A phenylalanine on a strand of the target lies amid a hydrophobic patch, bordered by further strands and a helix. The target is a bacterial FeS cluster biogenesis domain-containing protein, and the binder is a 119-residue nanobody.

Target sequence: MLTVSESALEQIAAYFKGKDVSPIRIFLNHGGCSGPSLGLALDDPKETDETIKVNDFTFTVDKALLQQVQPVNIDFRQYGFKIDCSVDFGGGCGSSCPSKGCCGS

Starting nanobody: QVKLQESGGGLVQPGESLTLSCAVSVRSALIIEMGWYRQAPGKQREMVASIYYDILANYLDSVKGRFTVSRDNTKNTVKLQMNSLKPEDTAIYYCNALIRGRGGEYDYWGQGTQVTVSS

The predicted pose of the binder on its target:
Amino acid sequence: MLTVSESALEQIAAYFKGKDVSPIRIFLNHGGCSGPSLGLALDDPKETDETIKVNDFTFTVDKALLQQVQPVNIDFRQYGFKIDCSVDFGGGCGSSCPSKGCCGS
Amino acid sequence: QVKLQESGGGLVQPGESLTLSCAVSVRSALIIEMGWYRQAPGKQREMVASIYYDILANYLDSVKGRFTVSRDNTKNTVKLQMNSLKPEDTAIYYCNALIRGRGGEYDYWGQGTQVTVSS
Repeated sequence: MLTVSESALEQIAAYFKGKDVSPIRIFLNHGGCSGPSLGLALDDPKETDETIKVNDFTFTVDKALLQQVQPVNIDFRQYGFKIDCSVDFGGGCGSSCPSKGCCGS
Repeated sequence: QVKLQESGGGLVQPGESLTLSCAVSVRSALIIEMGWYRQAPGKQREMVASIYYDILANYLDSVKGRFTVSRDNTKNTVKLQMNSLKPEDTAIYYCNALIRGRGGEYDYWGQGTQVTVSS
């Protein structure tokens, strides 16, 4: 299940203003020190994807990923987007930083 | 005053990886979009990857699946992970930021960092 708030839809619409609308992929970003997180990218659907239409926009996501992380919620608050899902990826540098430091420093 | 500082360029062999980083010095302004452009000798500057706010990425078709753009909101830093590099990726890579200030939105550019993939 995917939900996209009205505020997030407004900002996505602003991004596409004057551009051809493209499908939006929800993907797992294998981040560094912060750990994995969900991201968005312009991309065409693949055979292994689930597609979900919200207003005038099409979201695509790998079926296996969606099953792992649903429900997914996309919101926009004040100065940025926030994507919530059912899985805590343990993101964040903090109490477990090794001697090499977080974020590859 | 807004300043962009690139790092991470260099000389590599085909198939190797590099990570470019760009830090943006700005205090009380909203960074709408950040990205990476490149220009090879005798060619026009082209968009390689961009990220809207911290979330929505767009890539040049020829780099999809090989390059990944990411942004750290807490540090105003954009990174470009470049994997499976090819000789055709050789170019000067420029960091770009679209920043909302008084009176509108303006593009800012770094000085560029050279990436060379030997043949």

Numbering runs sequentially along each chain, without an antibody scheme. All structures, and all effects of changing the sequence, are computed rather than measured.

The starting design binds, in the model, mainly through CDR2. Binder Y52, Y53 and I55 surround that phenylalanine, target F81, while binder L56 lies against target Y15, L40, A41 and L42. The backbones of binder I55 and A57 hydrogen-bond to the target strand carrying L40. Every substitution is in the binder, and each variant is made from and compared with the working design, the best so far.

## Variant 1: I55L, A57L

This pair of CDR2 substitutions is predicted to be harmless, though no gain. Binder L55 keeps the isoleucine's contacts with target L40, F81 and I83 but loses its backbone hydrogen bond. Binder L57 keeps its backbone bonds and reaches target F27 and A41. Leucine appears to suit both hydrophobic spots, but the working design stays as it is.

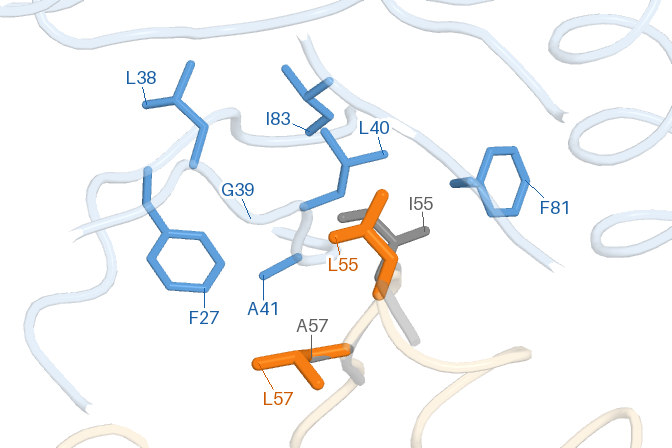
I55L and A57L near target F27, L40, F81 and I83, with old side chains gray, new ones orange and target residues blue. Only one of the repeated predictions is pictured each time, with dashes for its possible hydrogen bonds; the discussion ignores those that don't recur across predictions.

## Variant 2: Y52K, Y59R

Y52K with Y59R is expected to reduce affinity sharply. Binder Y52 lies against target Q11, Y15 and F81 and hydrogen-bonds to the Q11 backbone, whereas Y59 makes no lasting contact. The variant cannot be placed reliably on the target, plausibly because a charged, flexible lysine substitutes poorly for a ring among aromatics.

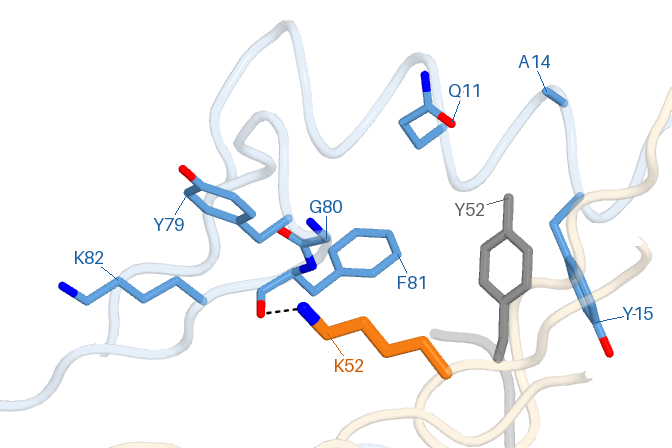
Y52K beside target Q11, Y15 and F81.

## Variant 3: Y52R, L56D

Combining Y52R and L56D is predicted to be very harmful, and no dependable binding mode emerges. Besides removing the tyrosine ring, it puts a carboxylate where leucine meets target Y15, L40, A41 and L42. Burying either charge would probably be costly.

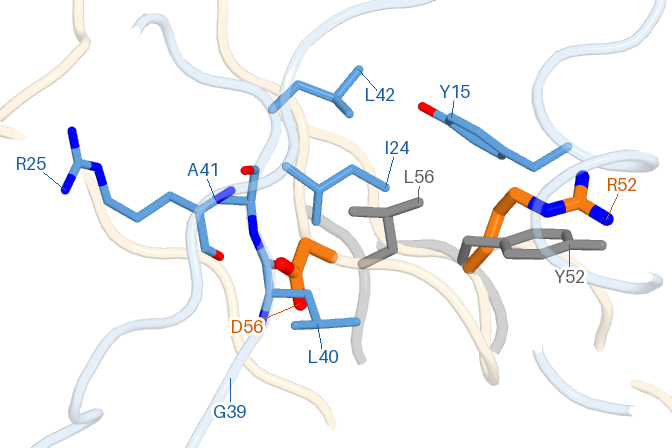
Y52R and L56D, laid onto the earlier design's pose, with target Y15, L40, A41 and L42.

## Variant 4: Y53W, I55S

A large loss of affinity is expected from Y53W with I55S. Binder Y53 rests on target F76 and F81, and I55 on target L40, F81 and I83. Tryptophan stays aromatic, while serine is small and polar and could leave its hydrophobic patch uncovered. The variant's position is too uncertain to show which substitution matters.

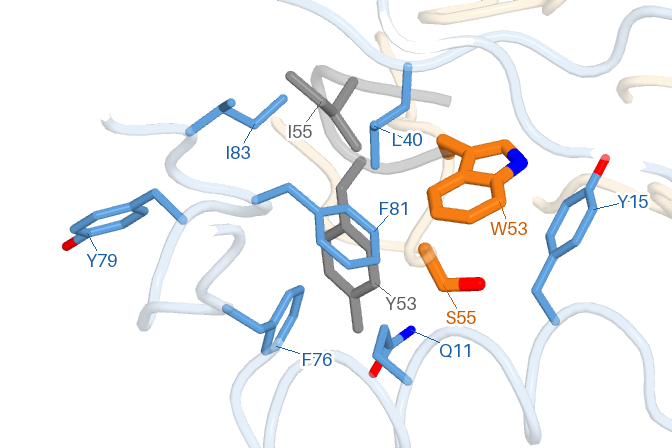
Y53W and I55S near target L40, F76, F81 and I83.

## Variant 5: D54W, N58Q

Together, D54W and N58Q are predicted to be strongly harmful. Binder D54 only grazes target F81, and N58 leans on target L42. A bulky indole may crowd the loop, or the longer glutamine may fit badly, but the model offers no trustworthy complex to check.

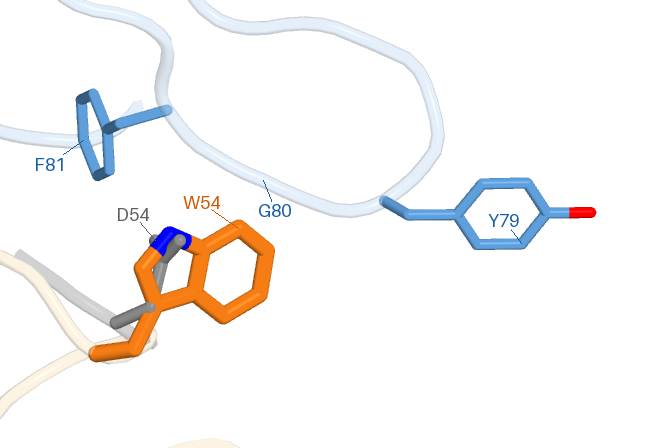
D54W beside target Y79, G80 and F81.

## Variant 6: L30I, Y53W

L30I in CDR1 with Y53W is expected to enhance affinity. Binder I30 touches target Y79 as the leucine does. Binder W53 keeps target F76 and F81, adds Y79 and forms a hydrogen bond with Q11. The indole's broad face and NH donor offer a likely explanation, although I30 may contribute. Both substitutions enter the working design, and the result casts suspicion on the serine in variant 4.

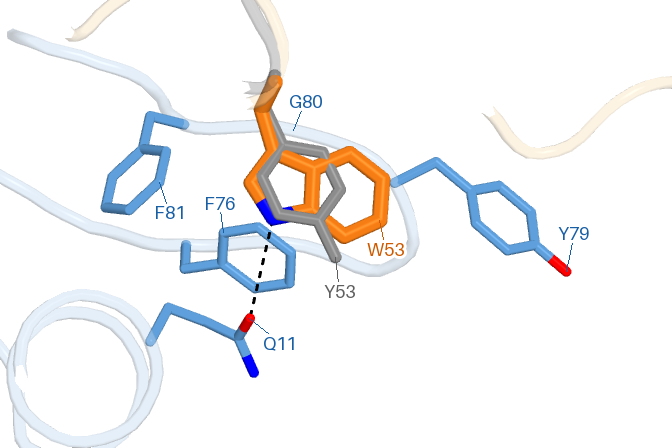
Y53W among target Q11, F76, Y79 and F81.

## Variant 7: W53G, I55V

The prediction for W53G with I55V is a steep reduction in affinity. Glycine gives up all of the tryptophan's contacts, and the shorter valine keeps target G39, L40 and F81 but falls short of I83. Binder I30 also loses target Y79, and binder L56 loses target L42. Too little side chain seems left to cover the patch.

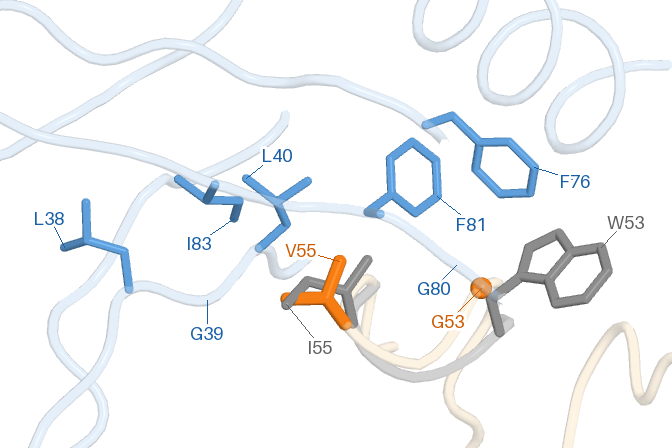
W53G and I55V near target L40, F76, F81 and I83.

## Variant 8: S50Y, D54S

S50Y and D54S, both in CDR2, are predicted to do great harm. The original residues are peripheral: binder S50 brushes target Y15, and D54 brushes target G80 and F81. No reliable complex results. Tyrosine may be too large for position 50, but such faint contacts settle little.

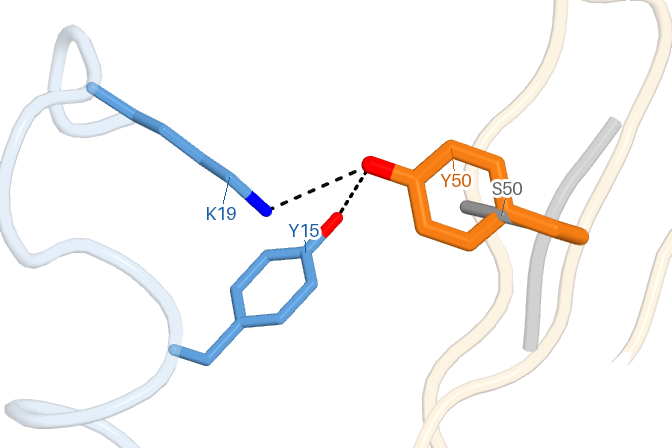
S50Y near target Y15 and K19.

## Variant 9: S50A, D54T

Affinity is expected to fall with S50A and D54T. Both positions lose their faint contacts, while binder W53 gains one with target G80. This hardly explains the outcome, which may instead reflect a change in the loop's preferred shape.

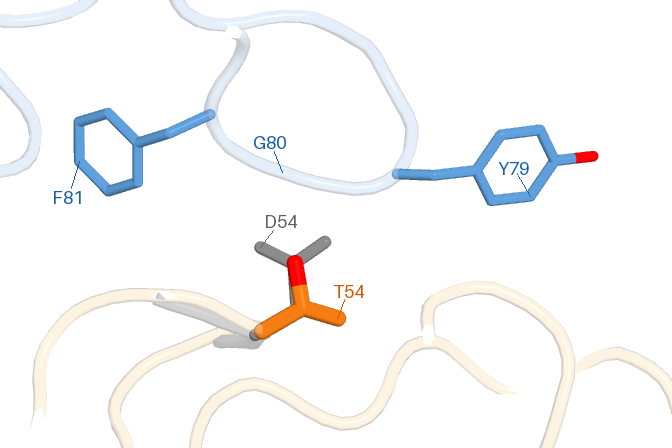
D54T beside target Y79, G80 and F81.

## Variant 10: Y52L, A57M

Y52L paired with A57M is predicted to be harmful. Binder L52 retains only target Y15, losing F81 and the tyrosine's contacts and hydrogen bonds with Q11. Binder M57 keeps its backbone bonds and adds target F27. The losses point to position 52, where hydrophobicity alone seems insufficient.

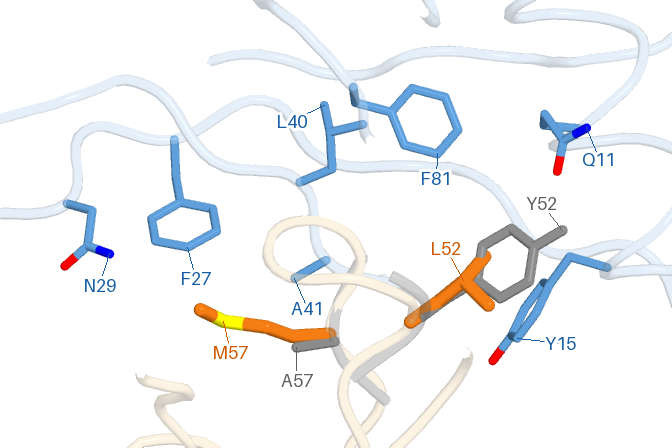
Y52L and A57M with target Q11, Y15, F27 and F81.

## Variant 11: A57E, N58D

The substitutions A57E and N58D are predicted to be helpful. Binder E57 keeps target A41 and the backbone bonds to L40 and L42, and extends to F27, presumably through its methylene groups. Binder D58 rests on target L42 as the asparagine does. Leucine and methionine also reach F27, and neither new acid shows a salt bridge, so the contacts explain the gain only partly. Both are carried forward.

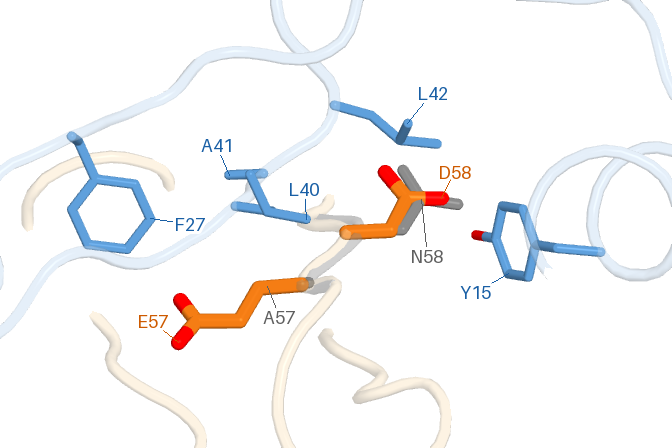
A57E and N58D beside target F27, L40, A41 and L42.

## Variant 12: D54G, G101R

Enhanced affinity is expected from D54G together with G101R in CDR3. Neither new residue makes a lasting target contact, and binder Y52 no longer packs against target Q11, though it still hydrogen-bonds to it. Contacts do not account for the gain. Glycine might ease a turn in CDR2, or the shift in net charge might matter. Both join the working design.

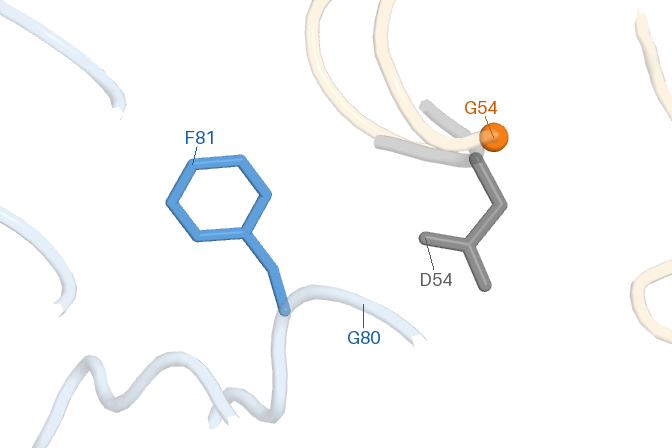
D54G next to target G80 and F81.

## Variant 13: W53Y, E57F

Returning position 53 to tyrosine while adding E57F is predicted to be harmful. Binder Y53 covers target F76, G80 and F81 but lacks the hydrogen bond to Q11. Binder F57 makes the same contacts as the glutamate, while binder L56 loses target A41. This agrees with a preference for tryptophan at 53, without isolating it.

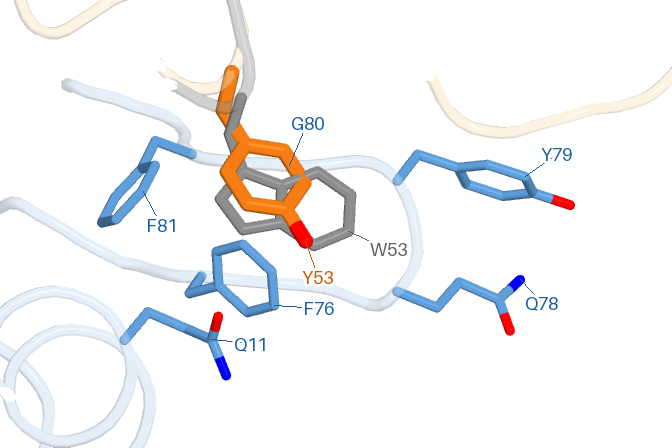
W53Y among target Q11, F76, G80 and F81.

## Variant 14: S50T, I55F

S50T with I55F is expected to reduce affinity greatly. Binder T50 grazes target Y15 just as serine does. Binder F55 touches target L40 as well as the isoleucine's partners, F81 and I83. No lost contact explains the drop, though the rigid ring may fit poorly where a branched aliphatic chain sits.

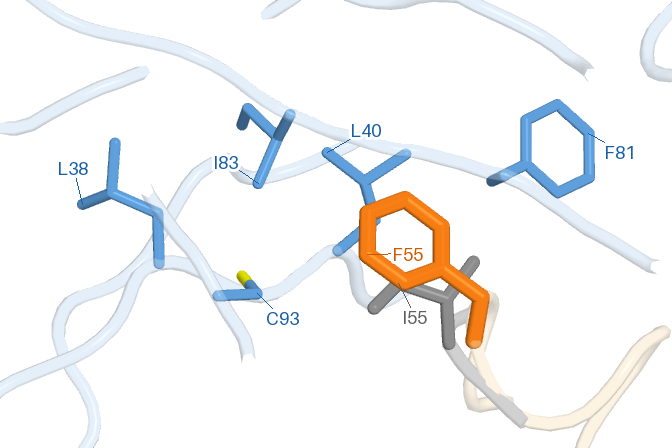
I55F against target L40, F81 and I83.

## Variant 15: Y52S, D58N

Substantial harm is predicted for Y52S with D58N. Binder S52 still touches target Y15 but loses F81 and the hydrogen bonding to Q11. Binder N58, a reversion, keeps target L42. A hydroxyl on so short a side chain apparently cannot replace tyrosine, although losing the acid at 58 may add to the cost.

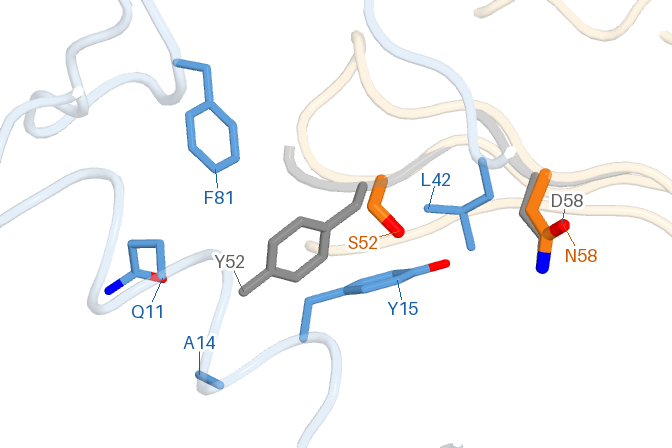
Y52S and D58N with target Q11, Y15, L42 and F81.

## Variant 16: Y52F, L56G

Y52F and L56G are expected to lower affinity severely, and the model finds no convincing placement. Phenylalanine keeps the ring but lacks the hydroxyl needed for side-chain hydrogen bonding to target Q11. Glycine removes the side chain that spans target Y15 and the L40 strand. Either loss could be responsible.

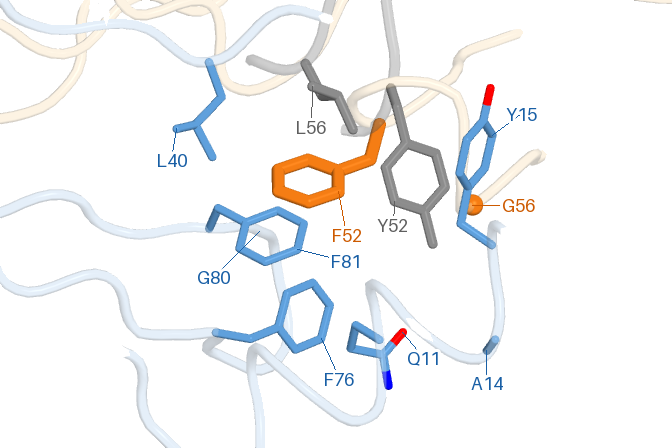
Y52F and L56G near target Q11, Y15, L40 and F81.

## Variant 17: Y52F, I55P

With I55P as its partner, Y52F is predicted to be very harmful, leaving the complex ill-defined. Proline replaces the isoleucine that rests on target F81 and I83, removes a backbone NH and may distort the loop. The cost of the missing tyrosine hydroxyl cannot be separated from these effects.

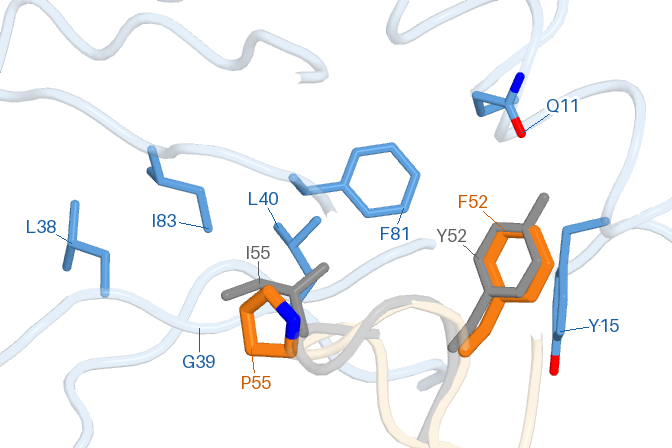
Y52F and I55P near target Q11, Y15, F81 and I83.

## The resulting design

The best design overall is variant 12, carrying L30I, Y53W, D54G, A57E, N58D and G101R. It is predicted to bind far better than the start, with a confidently modelled interface that includes a salt bridge from binder framework residue K64 to target D43.

Final nanobody: QVKLQESGGGLVQPGESLTLSCAVSVRSAIIIEMGWYRQAPGKQREMVASIYWGILEDYLDSVKGRFTVSRDNTKNTVKLQMNSLKPEDTAIYYCNALIRRRGGEYDYWGQGTQVTVSS

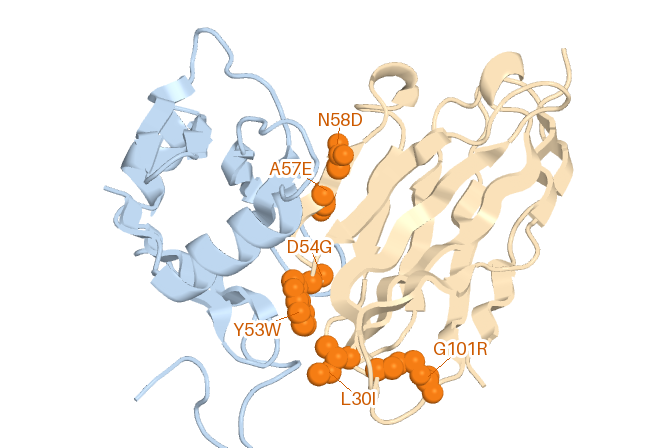
The whole final complex, with the target pale blue, the binder pale orange and side chains that differ from the start as orange spheres.

## What the target wants

The predictions favor a CDR2 that covers the hydrophobic patch around target F81 and hydrogen-bonds at its edges. They favor tyrosine at binder 52, against target Y15 and F81, and tryptophan at 53, against target F76 and F81, both bonding to target Q11. Position 55 suits isoleucine or leucine for reaching target I83, and 56 suits leucine between target Y15 and the L40 strand. The backbone at binder 57 pairs with target L40 and L42 whichever side chain is tried. Glutamate there and aspartate at 58 are favored as a pair, as are glycine at 54 and arginine at 101.

Because substitutions come in pairs, the cautions are inferences. The predictions argue against replacing binder Y52, removing the ring at 53, putting small, polar, aromatic or proline residues at 55, using aspartate or glycine at 56, and adding bulk at 50 or 54.